The target is a zinc-binding protein from Thermodesulfobacterium, and the sequence shown may be only one of its domains.

Target sequence: MEEVKEVVEDKEEVEGKEVEGMDNNQKSGKAKIAIFTCAGGSNTGQLANAIGIKLVKANLGYMVCLAGIAAGIKTSFKKVSQAKDVIVIDGCPKSCAKKILEKAGIEINYHYDVTKLGIKKVPGSIDFTPQEVEIVEKLITENLNSI

Starting binder, the first incumbent: GKLSKEEKKEVRKIAKRIIRIIFKISVILAGIIQEEFDELLEKTDDPEEKEIIQQISSEVQEILRKLILFLIDEVKEIEKELLNN

Here is the predicted structure of the unmutated complex.
Amino acid sequence: MEEVKEVVEDKEEVEGKEVEGMDNNQKSGKAKIAIFTCAGGSNTGQLANAIGIKLVKANLGYMVCLAGIAAGIKTSFKKVSQAKDVIVIDGCPKSCAKKILEKAGIEINYHYDVTKLGIKKVPGSIDFTPQEVEIVEKLITENLNSI
Amino acid sequence: GKLSKEEKKEVRKIAKRIIRIIFKISVILAGIIQEEFDELLEKTDDPEEKEIIQQISSEVQEILRKLILFLIDEVKEIEKELLNN
Repeated sequence: MEEVKEVVEDKEEVEGKEVEGMDNNQKSGKAKIAIFTCAGGSNTGQLANAIGIKLVKANLGYMVCLAGIAAGIKTSFKKVSQAKDVIVIDGCPKSCAKKILEKAGIEINYHYDVTKLGIKKVPGSIDFTPQEVEIVEKLITENLNSI
Repeated sequence: GKLSKEEKKEVRKIAKRIIRIIFKISVILAGIIQEEFDELLEKTDDPEEKEIIQQISSEVQEILRKLILFLIDEVKEIEKELLNN
């Protein structure tokens, strides 16, 4: 399986103009997919982040710093501008990651909320199980591959 | 093979559509199950009984997720059989 390689660069300004994110010389047949997660202070927020990490390790995309988008950091905007598709994984119906991207003018192609798959938010907990990560990641991957 | 190129393309499209439908159903069922258990928790005052109900709710949701993955795998097996005859 071909790997998606991220080109790291940190010198771009953020403005209202379209940011060019082409990579025409890669031999990969896989499109570049940017992954954002809610890494909030809840079990479901931490689970969402763990799922995003697993997707990256499975070569399904690359992670972009959500906090960087919220703070207006140019390198974060440059990284997402290189993506063909944007995936957002949130940890609750408040959809904080989705809202941050929308406020920044970034189009979202796929949005998942782990609580919609029956994972209950537990007040005061940041704990999740490896089984929850494995099963929910697989469900998300199957849905993504069905598109 | 016995299927034309166009027929194989249609089989793959149908399988993908069924998988998308199964995923949508999983979200709906998970929501219904959660609502029923939330209502039961609301009627329960005993902290020990609440804990048991929450554990059962978690186990039912886990079973649902495993069943959904099983159904998706079955669709993919049918697709494989149709493409490889």

Everything said here about structure and binding is estimated from computed models, and no experiment has yet tested any of it.

The first variant carries four mutations in the binder: I19L, F23Y and L41Q in helix 1, and R65M in helix 2. How does it compare with the starting binder?

Prediction: it ranks far lower, and the incumbent stays. I19 packs against the target's S146, while L19 hardly meets it. F23 rests on Y112, L117, L139 and N143; Y23 loses L139. R65 hydrogen-bonds to the backbone of L117 and also touches I119, I135 and L139, of which M65 keeps only I119 and I135. Q41 has no lasting contact. Several small losses together may contribute, but they don't clearly explain so large a drop, and no single mutation can be blamed.

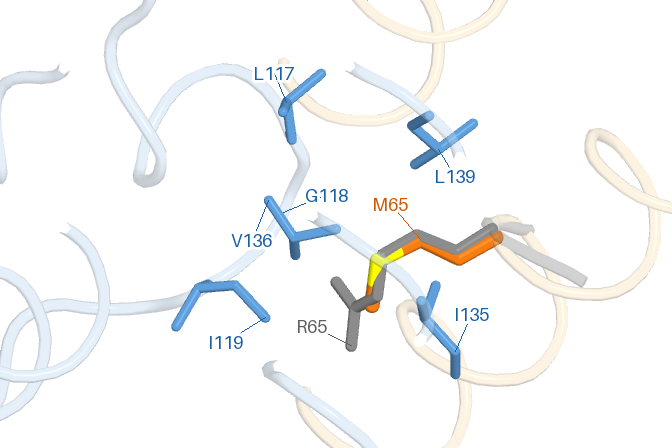
Close-up of R65M, with the old side chain in gray, the new one in orange, and target residues L117, G118, I119, I135, V136 and L139 in blue. Here and below, any dashes link polar atoms that lie close in one sampled model; a bond that most other predictions lack is treated as absent in the text.

What happens if the starting binder takes just two mutations, F23Y in helix 1 and R65Q in helix 2?

Prediction: this pair is harmless, ranking about level with the incumbent, which is kept. Y23 holds all four of F23's neighbors, Y112, L117, L139 and N143. Q65 keeps the hydrogen bond to the backbone of L117 and the contacts with I135 and L139, giving up only I119. The binder's A30 also loses its contact with L117. Tyrosine is still aromatic and glutamine still polar, which probably explains why so much survives.

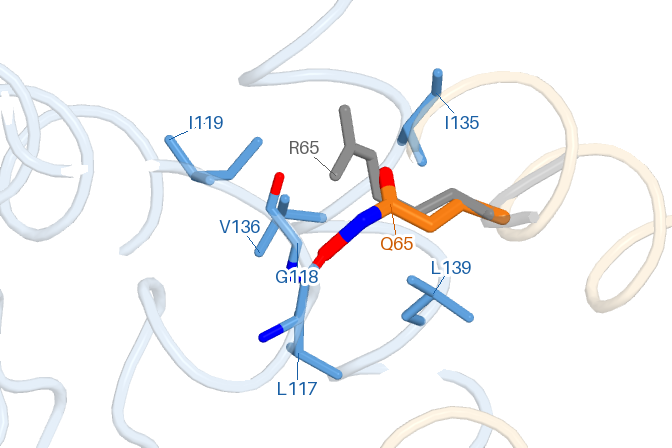
R65Q in close-up, beside target residues L117, G118, I119, I135, V136 and L139.

Now two helix 1 positions change in the incumbent: R20K and F23Q. Where does this variant rank?

Prediction: far lower, so neither mutation is carried forward. In the incumbent, R20 packs on S146 and hydrogen-bonds to its backbone, while F23 covers Y112, L117, L139 and N143. For the variant, the model finds no placement reliable enough to read new contacts from. A likely factor is that glutamine replaces an aromatic ring with a smaller polar group among largely hydrophobic neighbors, though R20K changes at the same time.

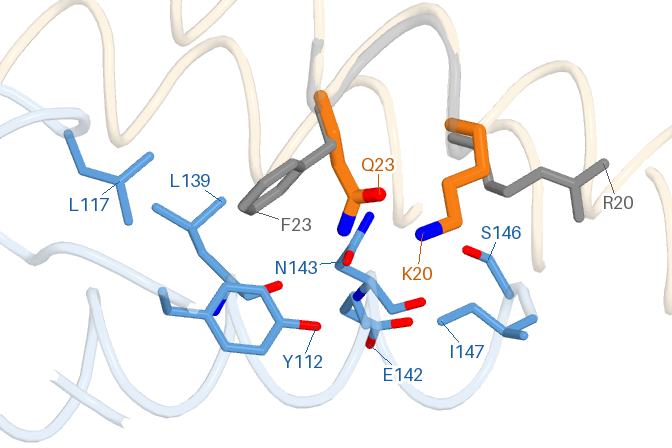
F23Q and R20K, with the variant laid onto the earlier design's pose, near target residues Y112, L117, L139, E142, N143, S146 and I147.

Suppose the incumbent receives Q34R in helix 1 and R65E, K66L and L69D in helix 2. Does it gain or lose?

Prediction: it loses heavily, ranking far lower, and the incumbent stands. Before the change, Q34 only grazes G118 and K120, R65 bonds to L117's backbone and packs on I119, I135 and L139, K66 packs on I135, and L69 lies against I135, K138 and L139. Afterward the binder has no dependable position on the target. L69D puts a charge where a greasy side chain met I135 and L139, a plausible cause, but the four mutations aren't separated.

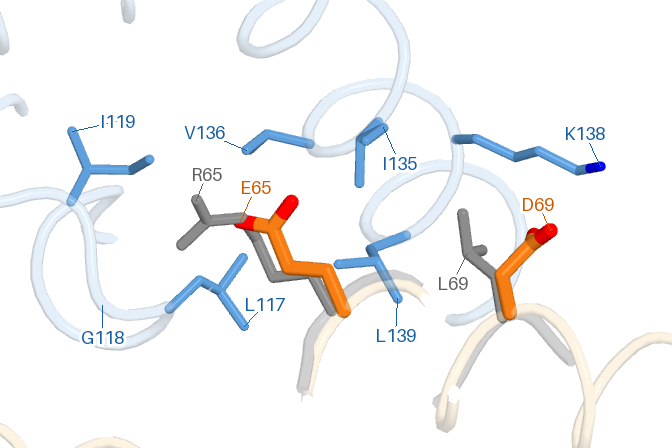
R65E and L69D, the variant laid onto the earlier design's pose, with target residues L117, G118, I119, I135, V136, K138 and L139.

Two tryptophans enter helix 2 of the incumbent, R65W and I68W. What is the effect?

Prediction: harmful, with a far lower rank and no change of incumbent. W65 still hydrogen-bonds to the backbone of L117 and packs on I119 and I135, but it exchanges L139 for E132. W68 only brushes L139, where I68 packs firmly. The binder's K66 also loses I135, and D73 moves away from the like-charged E142. The bulk of two large rings may disturb the fit here, although the model cannot say which one matters more.

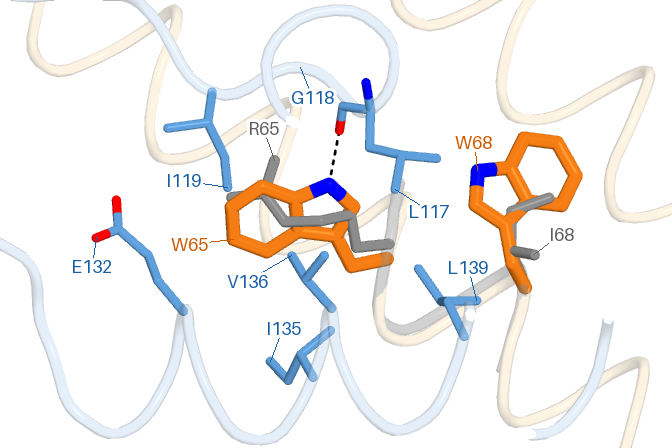
Close-up of R65W and I68W, with target residues L117, G118, I119, E132, I135, V136 and L139.

Consider S26Y and D38Q in helix 1, together with E62T and R65L in helix 2. How does this variant fare?

Prediction: it ranks far lower, and all four mutations are dropped. In the incumbent, S26 grazes L117, D38 forms a salt bridge with K120, E62 has no steady partner, and R65 makes its bond to L117's backbone while packing on I119, I135 and L139. The variant's placement is too uncertain to show what replaces them. D38Q removes the negative charge facing K120, which may hurt, but three other mutations came with it.

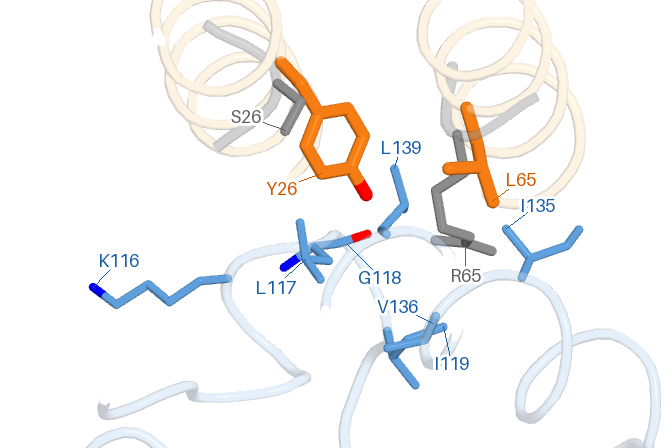
R65L and S26Y, the variant laid onto the earlier design's pose, near target residues K116, L117, G118, I119, I135, V136 and L139.

The next variant alters charge at four places: K16R and R20E in helix 1, K66R and I72K in helix 2. Better or worse than the incumbent?

Prediction: far worse in rank, so the incumbent remains. K16 and R20 both pack on S146, with R20 also bonding to its backbone; K66 sits on I135 and I72 on E142. None of these contacts can be followed into the variant, whose pose is unreliable. R20E exchanges a long positive side chain for a shorter negative one, a reasonable suspect that this variant does not isolate.

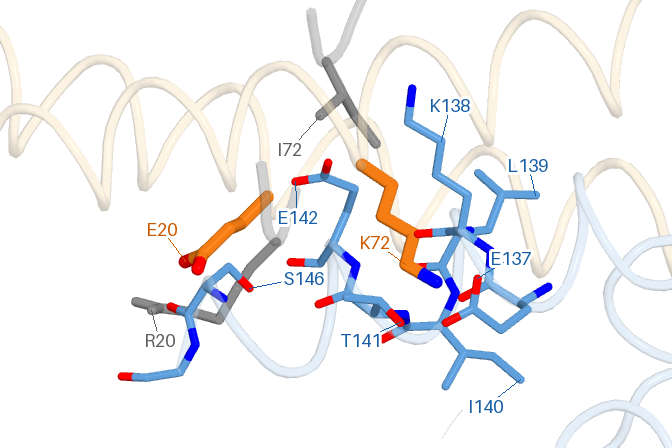
R20E and I72K, the variant laid onto the earlier design's pose, with target residues E137, K138, L139, I140, T141, E142, S146 and I147.

What if the incumbent takes S26N in helix 1 and S57E in helix 2?

Prediction: this variant is helpful. It ranks higher and becomes the new incumbent, so N26 and E57 are carried forward. S26 merely grazes L117, while N26 packs on it. S57 has no steady contact, while E57 forms a salt bridge with K120. The unchanged Q34 also gains a hydrogen bond to the backbone of T115. Opposite charges at E57 and K120 likely help, but the two mutations came together and share any credit.

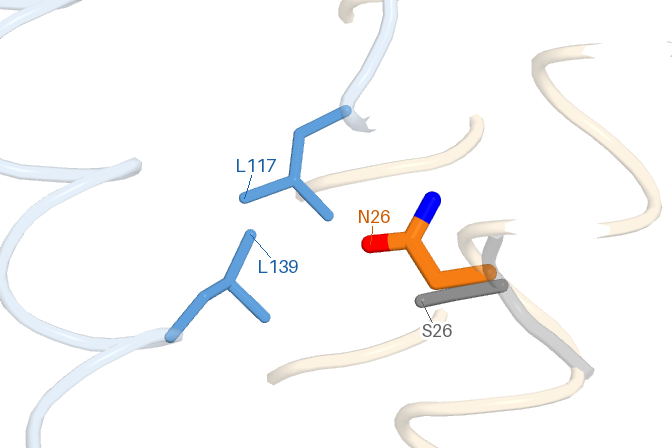
S26N, with the old binder laid onto the new pose, beside target residues L117 and L139.

Starting from that incumbent, V27I is made in helix 1 and I52K in helix 2. Does the ranking move?

Prediction: barely, if at all. The pair is harmless, and the incumbent is retained without it. V27 lightly touches K116 and L117; I27 packs more fully on K116. Neither I52 nor K52 has a steady target contact. Isoleucine is only slightly larger than valine, which fits the small effect.

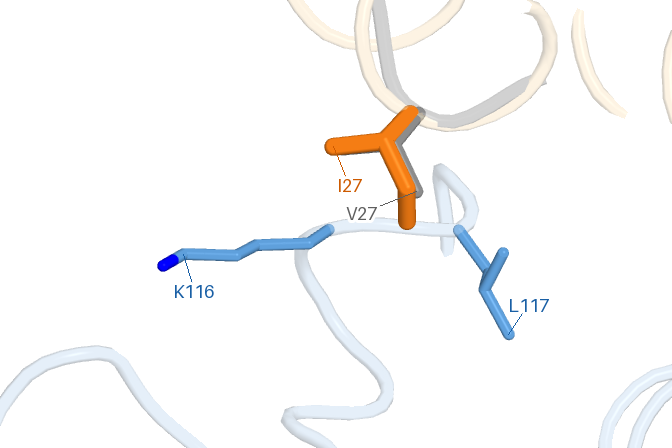
Close-up of V27I and target residues K116 and L117.

Two serines are introduced into the incumbent, A30S in helix 1 and Q61S in helix 2. What follows?

Prediction: a far lower rank, leaving the incumbent in place. A30 packs on L117, but S30 only skims K116, L117 and G118. Q61 packs on G118, but S61 hardly reaches it. Elsewhere N26 loses L117, R65 loses its hydrogen bond to L117's backbone and K66 loses I135, while E57 gains packing on K120. Serine's shorter side chain at 61 may leave G118 less well covered, though A30S could share the blame.

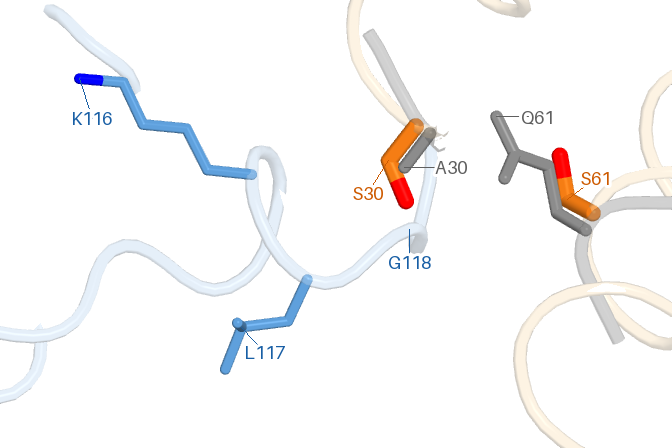
A30S and Q61S in close-up, with target residues K116, L117 and G118.

Can the incumbent accept R20I and F23I in helix 1 along with I68W and K76F in helix 2?

Prediction: no, this variant ranks far lower and is set aside. R20 bonds to and packs on S146, F23 meets Y112, L117, L139 and N143, I68 packs on L139, and K76 forms a salt bridge with E142. The variant has no trustworthy pose, so its own contacts remain unknown. K76F removes the positive charge that pairs with E142, one likely cost among four untangled changes.

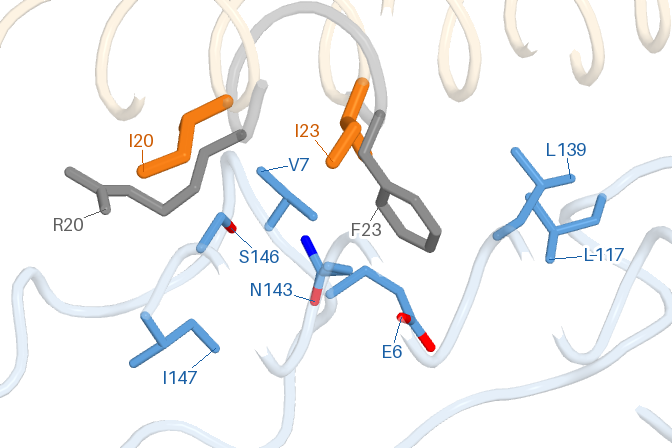
F23I and R20I, the variant laid onto the earlier design's pose, with target residues E6, V7, L117, L139, N143, S146 and I147.

Take N26K and D38P in helix 1, with E57R and Q61L in helix 2. How does the incumbent respond?

Prediction: badly, dropping to a far lower rank, and none of the four is kept. N26 packs on L117, Q61 packs on G118, and D38 and E57 each form a salt bridge with K120. No replacement contacts can be read with confidence. D38P and E57R together remove both negative partners of K120, which probably weakens the predicted interface, but N26K and Q61L may matter too.

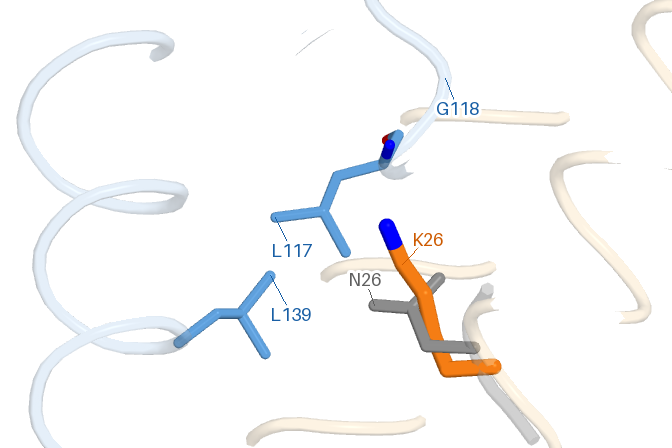
N26K, the variant laid onto the earlier design's pose, near target residues L117, G118 and L139.

Four mutations are now combined in the incumbent: V27I and Q34R in helix 1, I52K and R65M in helix 2. Where does the variant land?

Prediction: it ranks higher and replaces the incumbent, carrying all four forward. Q34's bond to T115's backbone gives way to one from R34 to G118's backbone, and R34 also packs on K120. M65 loses the bond to L117's backbone and the contact with I119, but stays on I135 and L139. N26 now bonds to the backbone of L117 instead of packing on it, and A30 no longer packs there. I27 still touches K116 and L117 lightly, and K52 touches nothing steadily. V27I and I52K were harmless as a pair, so Q34R, R65M or the combination more likely accounts for the gain. A plausible reason is that methionine's greasy side chain suits I135 and L139.

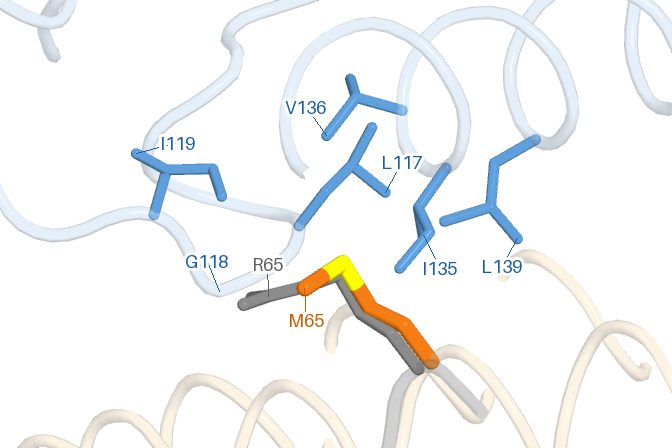
Close-up of R65M with target residues L117, G118, I119, I135, V136 and L139.

With M65 now in the incumbent, what do K5L, K16R and F23M in helix 1 and M65Y in helix 2 do?

Prediction: they are harmful together, ranking far lower, and the incumbent holds. K5 has no steady target contact, K16 packs on S146, F23 covers Y112, L117, L139 and N143, and M65 packs on I135 and L139. The variant cannot be placed with confidence. F23M loses the aromatic ring that Y23 retained, which may be part of the problem.

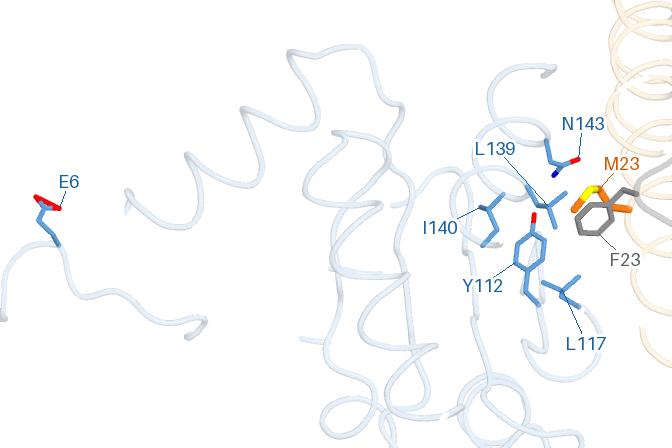
F23M in close-up, with target residues E6, Y112, L117, L139, I140 and N143.

Now K13I, R20A and K24G are made in helix 1, and I72T in helix 2. What is the result?

Prediction: this variant ranks lower, plainly but not drastically, and the incumbent is unchanged. R20 packs on S146 and bonds to its backbone; A20 only grazes N143 and S146. T72 keeps I72's contact with E142, and positions 13 and 24 have no steady contact before or after. R34 shifts its hydrogen bond from G118's backbone to T115's. Alanine is too short and nonpolar to replace arginine's bond, a likely reason for the loss, though the other mutations may add to it.

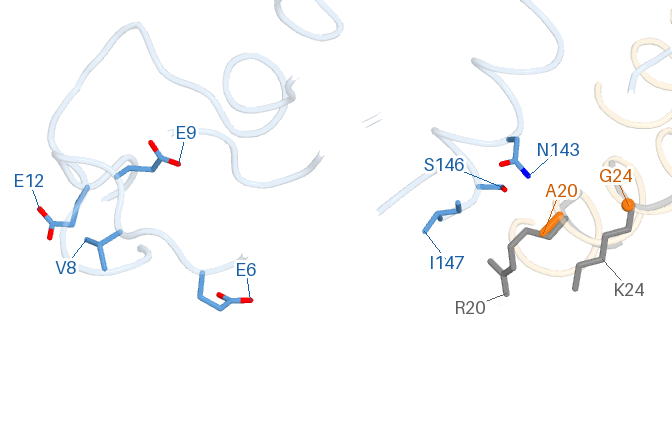
R20A and K24G, with target residues E6, V8, E9, E12, N143, S146 and I147.

Suppose two neighbors in helix 1 change, L41E and E42A. Does the incumbent improve?

Prediction: not noticeably. The variant ranks about the same, and the incumbent stays without these mutations. L41 just grazes K120, whereas E41 forms a salt bridge with it. Position 42 has no steady contact either way. R34, however, loses its hydrogen bond to the backbone of G118, so a gain and a loss may roughly cancel.

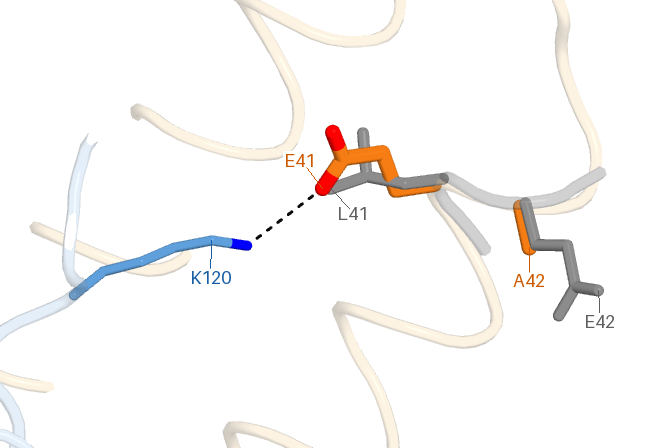
L41E and E42A in close-up, beside target residue K120.

What is the outcome of R20S in helix 1 with E57S, E62Q and K66R in helix 2?

Prediction: a lower rank, so the incumbent is kept. S20 only skims N143 and S146, losing R20's bond to S146's backbone. S57 gives up the salt bridge with K120. Q62 still makes just light contact, now with E132 as well as I135, and R66 packs on I135 as K66 does. R34 trades G118's backbone for T115's and loses its packing on K120. Losing the negative charge at 57 probably contributes, but R20S weakens a contact at the same time.

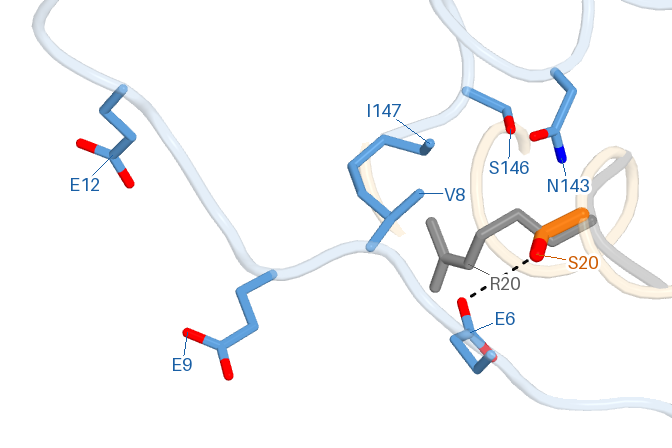
Close-up of R20S with target residues E6, V8, E9, E12, N143, S146 and I147.

One more pair is placed in the incumbent, K16M in helix 1 and E57W in helix 2. Is it tolerated?

Prediction: no, it ranks far lower, and the incumbent remains. M16 still packs on S146, as K16 does. W57 packs on K120 but cannot form E57's salt bridge. D38 loses its salt bridge with K120 too, and R34 loses both its packing there and its bond to G118's backbone. M65 gains contacts with G118 and I119. Replacing a negative charge with a large neutral ring is the likelier cause, although K16M is not cleared.

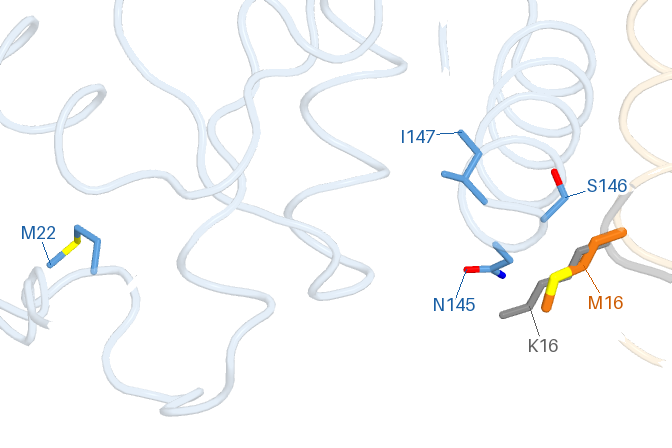
K16M, drawn with target residues M22, N145, S146 and I147.

The last incumbent is therefore the best design overall, and it is predicted to rank higher than the starting binder. It carries S26N, V27I, Q34R, I52K, S57E and R65M.

Final design: GKLSKEEKKEVRKIAKRIIRIIFKINIILAGIIREEFDELLEKTDDPEEKEKIQQIESEVQEILMKLILFLIDEVKEIEKELLNN

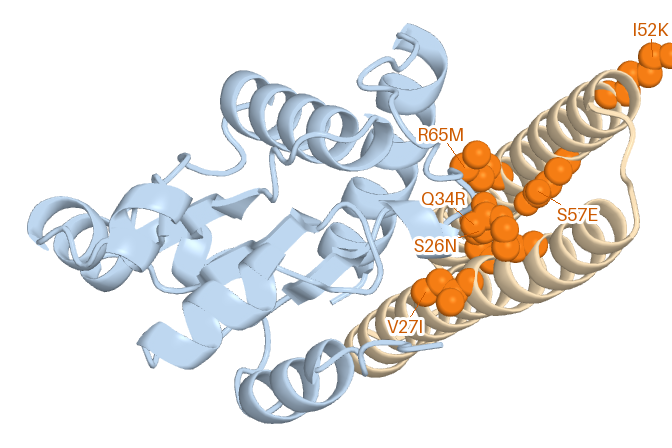
The whole final complex, with the target in pale blue, the binder in pale orange, and the side chains that differ from the start shown as orange spheres.

What does this target want from a binder? The predictions favor an aromatic side chain at binder position 23, against the target's Y112, L117, L139 and N143: F and Y both serve, while variants with Q, I or M rank far lower, always in company. Position 20 favors arginine, which reaches S146; every variant with K, E, I, A or S there ranks lower, again never alone. Near K120, negative charge at 38 and 57 is favored, since variants that remove either one all fall. Adding a further one at 41 brings no clear gain.

In helix 2, I68 and L69 offer greasy contact to L139, and L69 also meets I135; a charge at 69 or tryptophan at 68 appears only in variants that fall far. Position 65 is subtler. M is part of the best design and Q is harmless with F23Y, but variants with W, Y, E or L rank far lower, so hydrophobicity alone is no guide. Q61 beside G118 and K76 paired with E142 are also best left alone on present evidence. What to avoid, then, is losing the ring at 23, shortening or reversing the charge of R20, and stripping negative charge from around K120. Because most mutations were made in groups, these remain predicted preferences, not settled rules.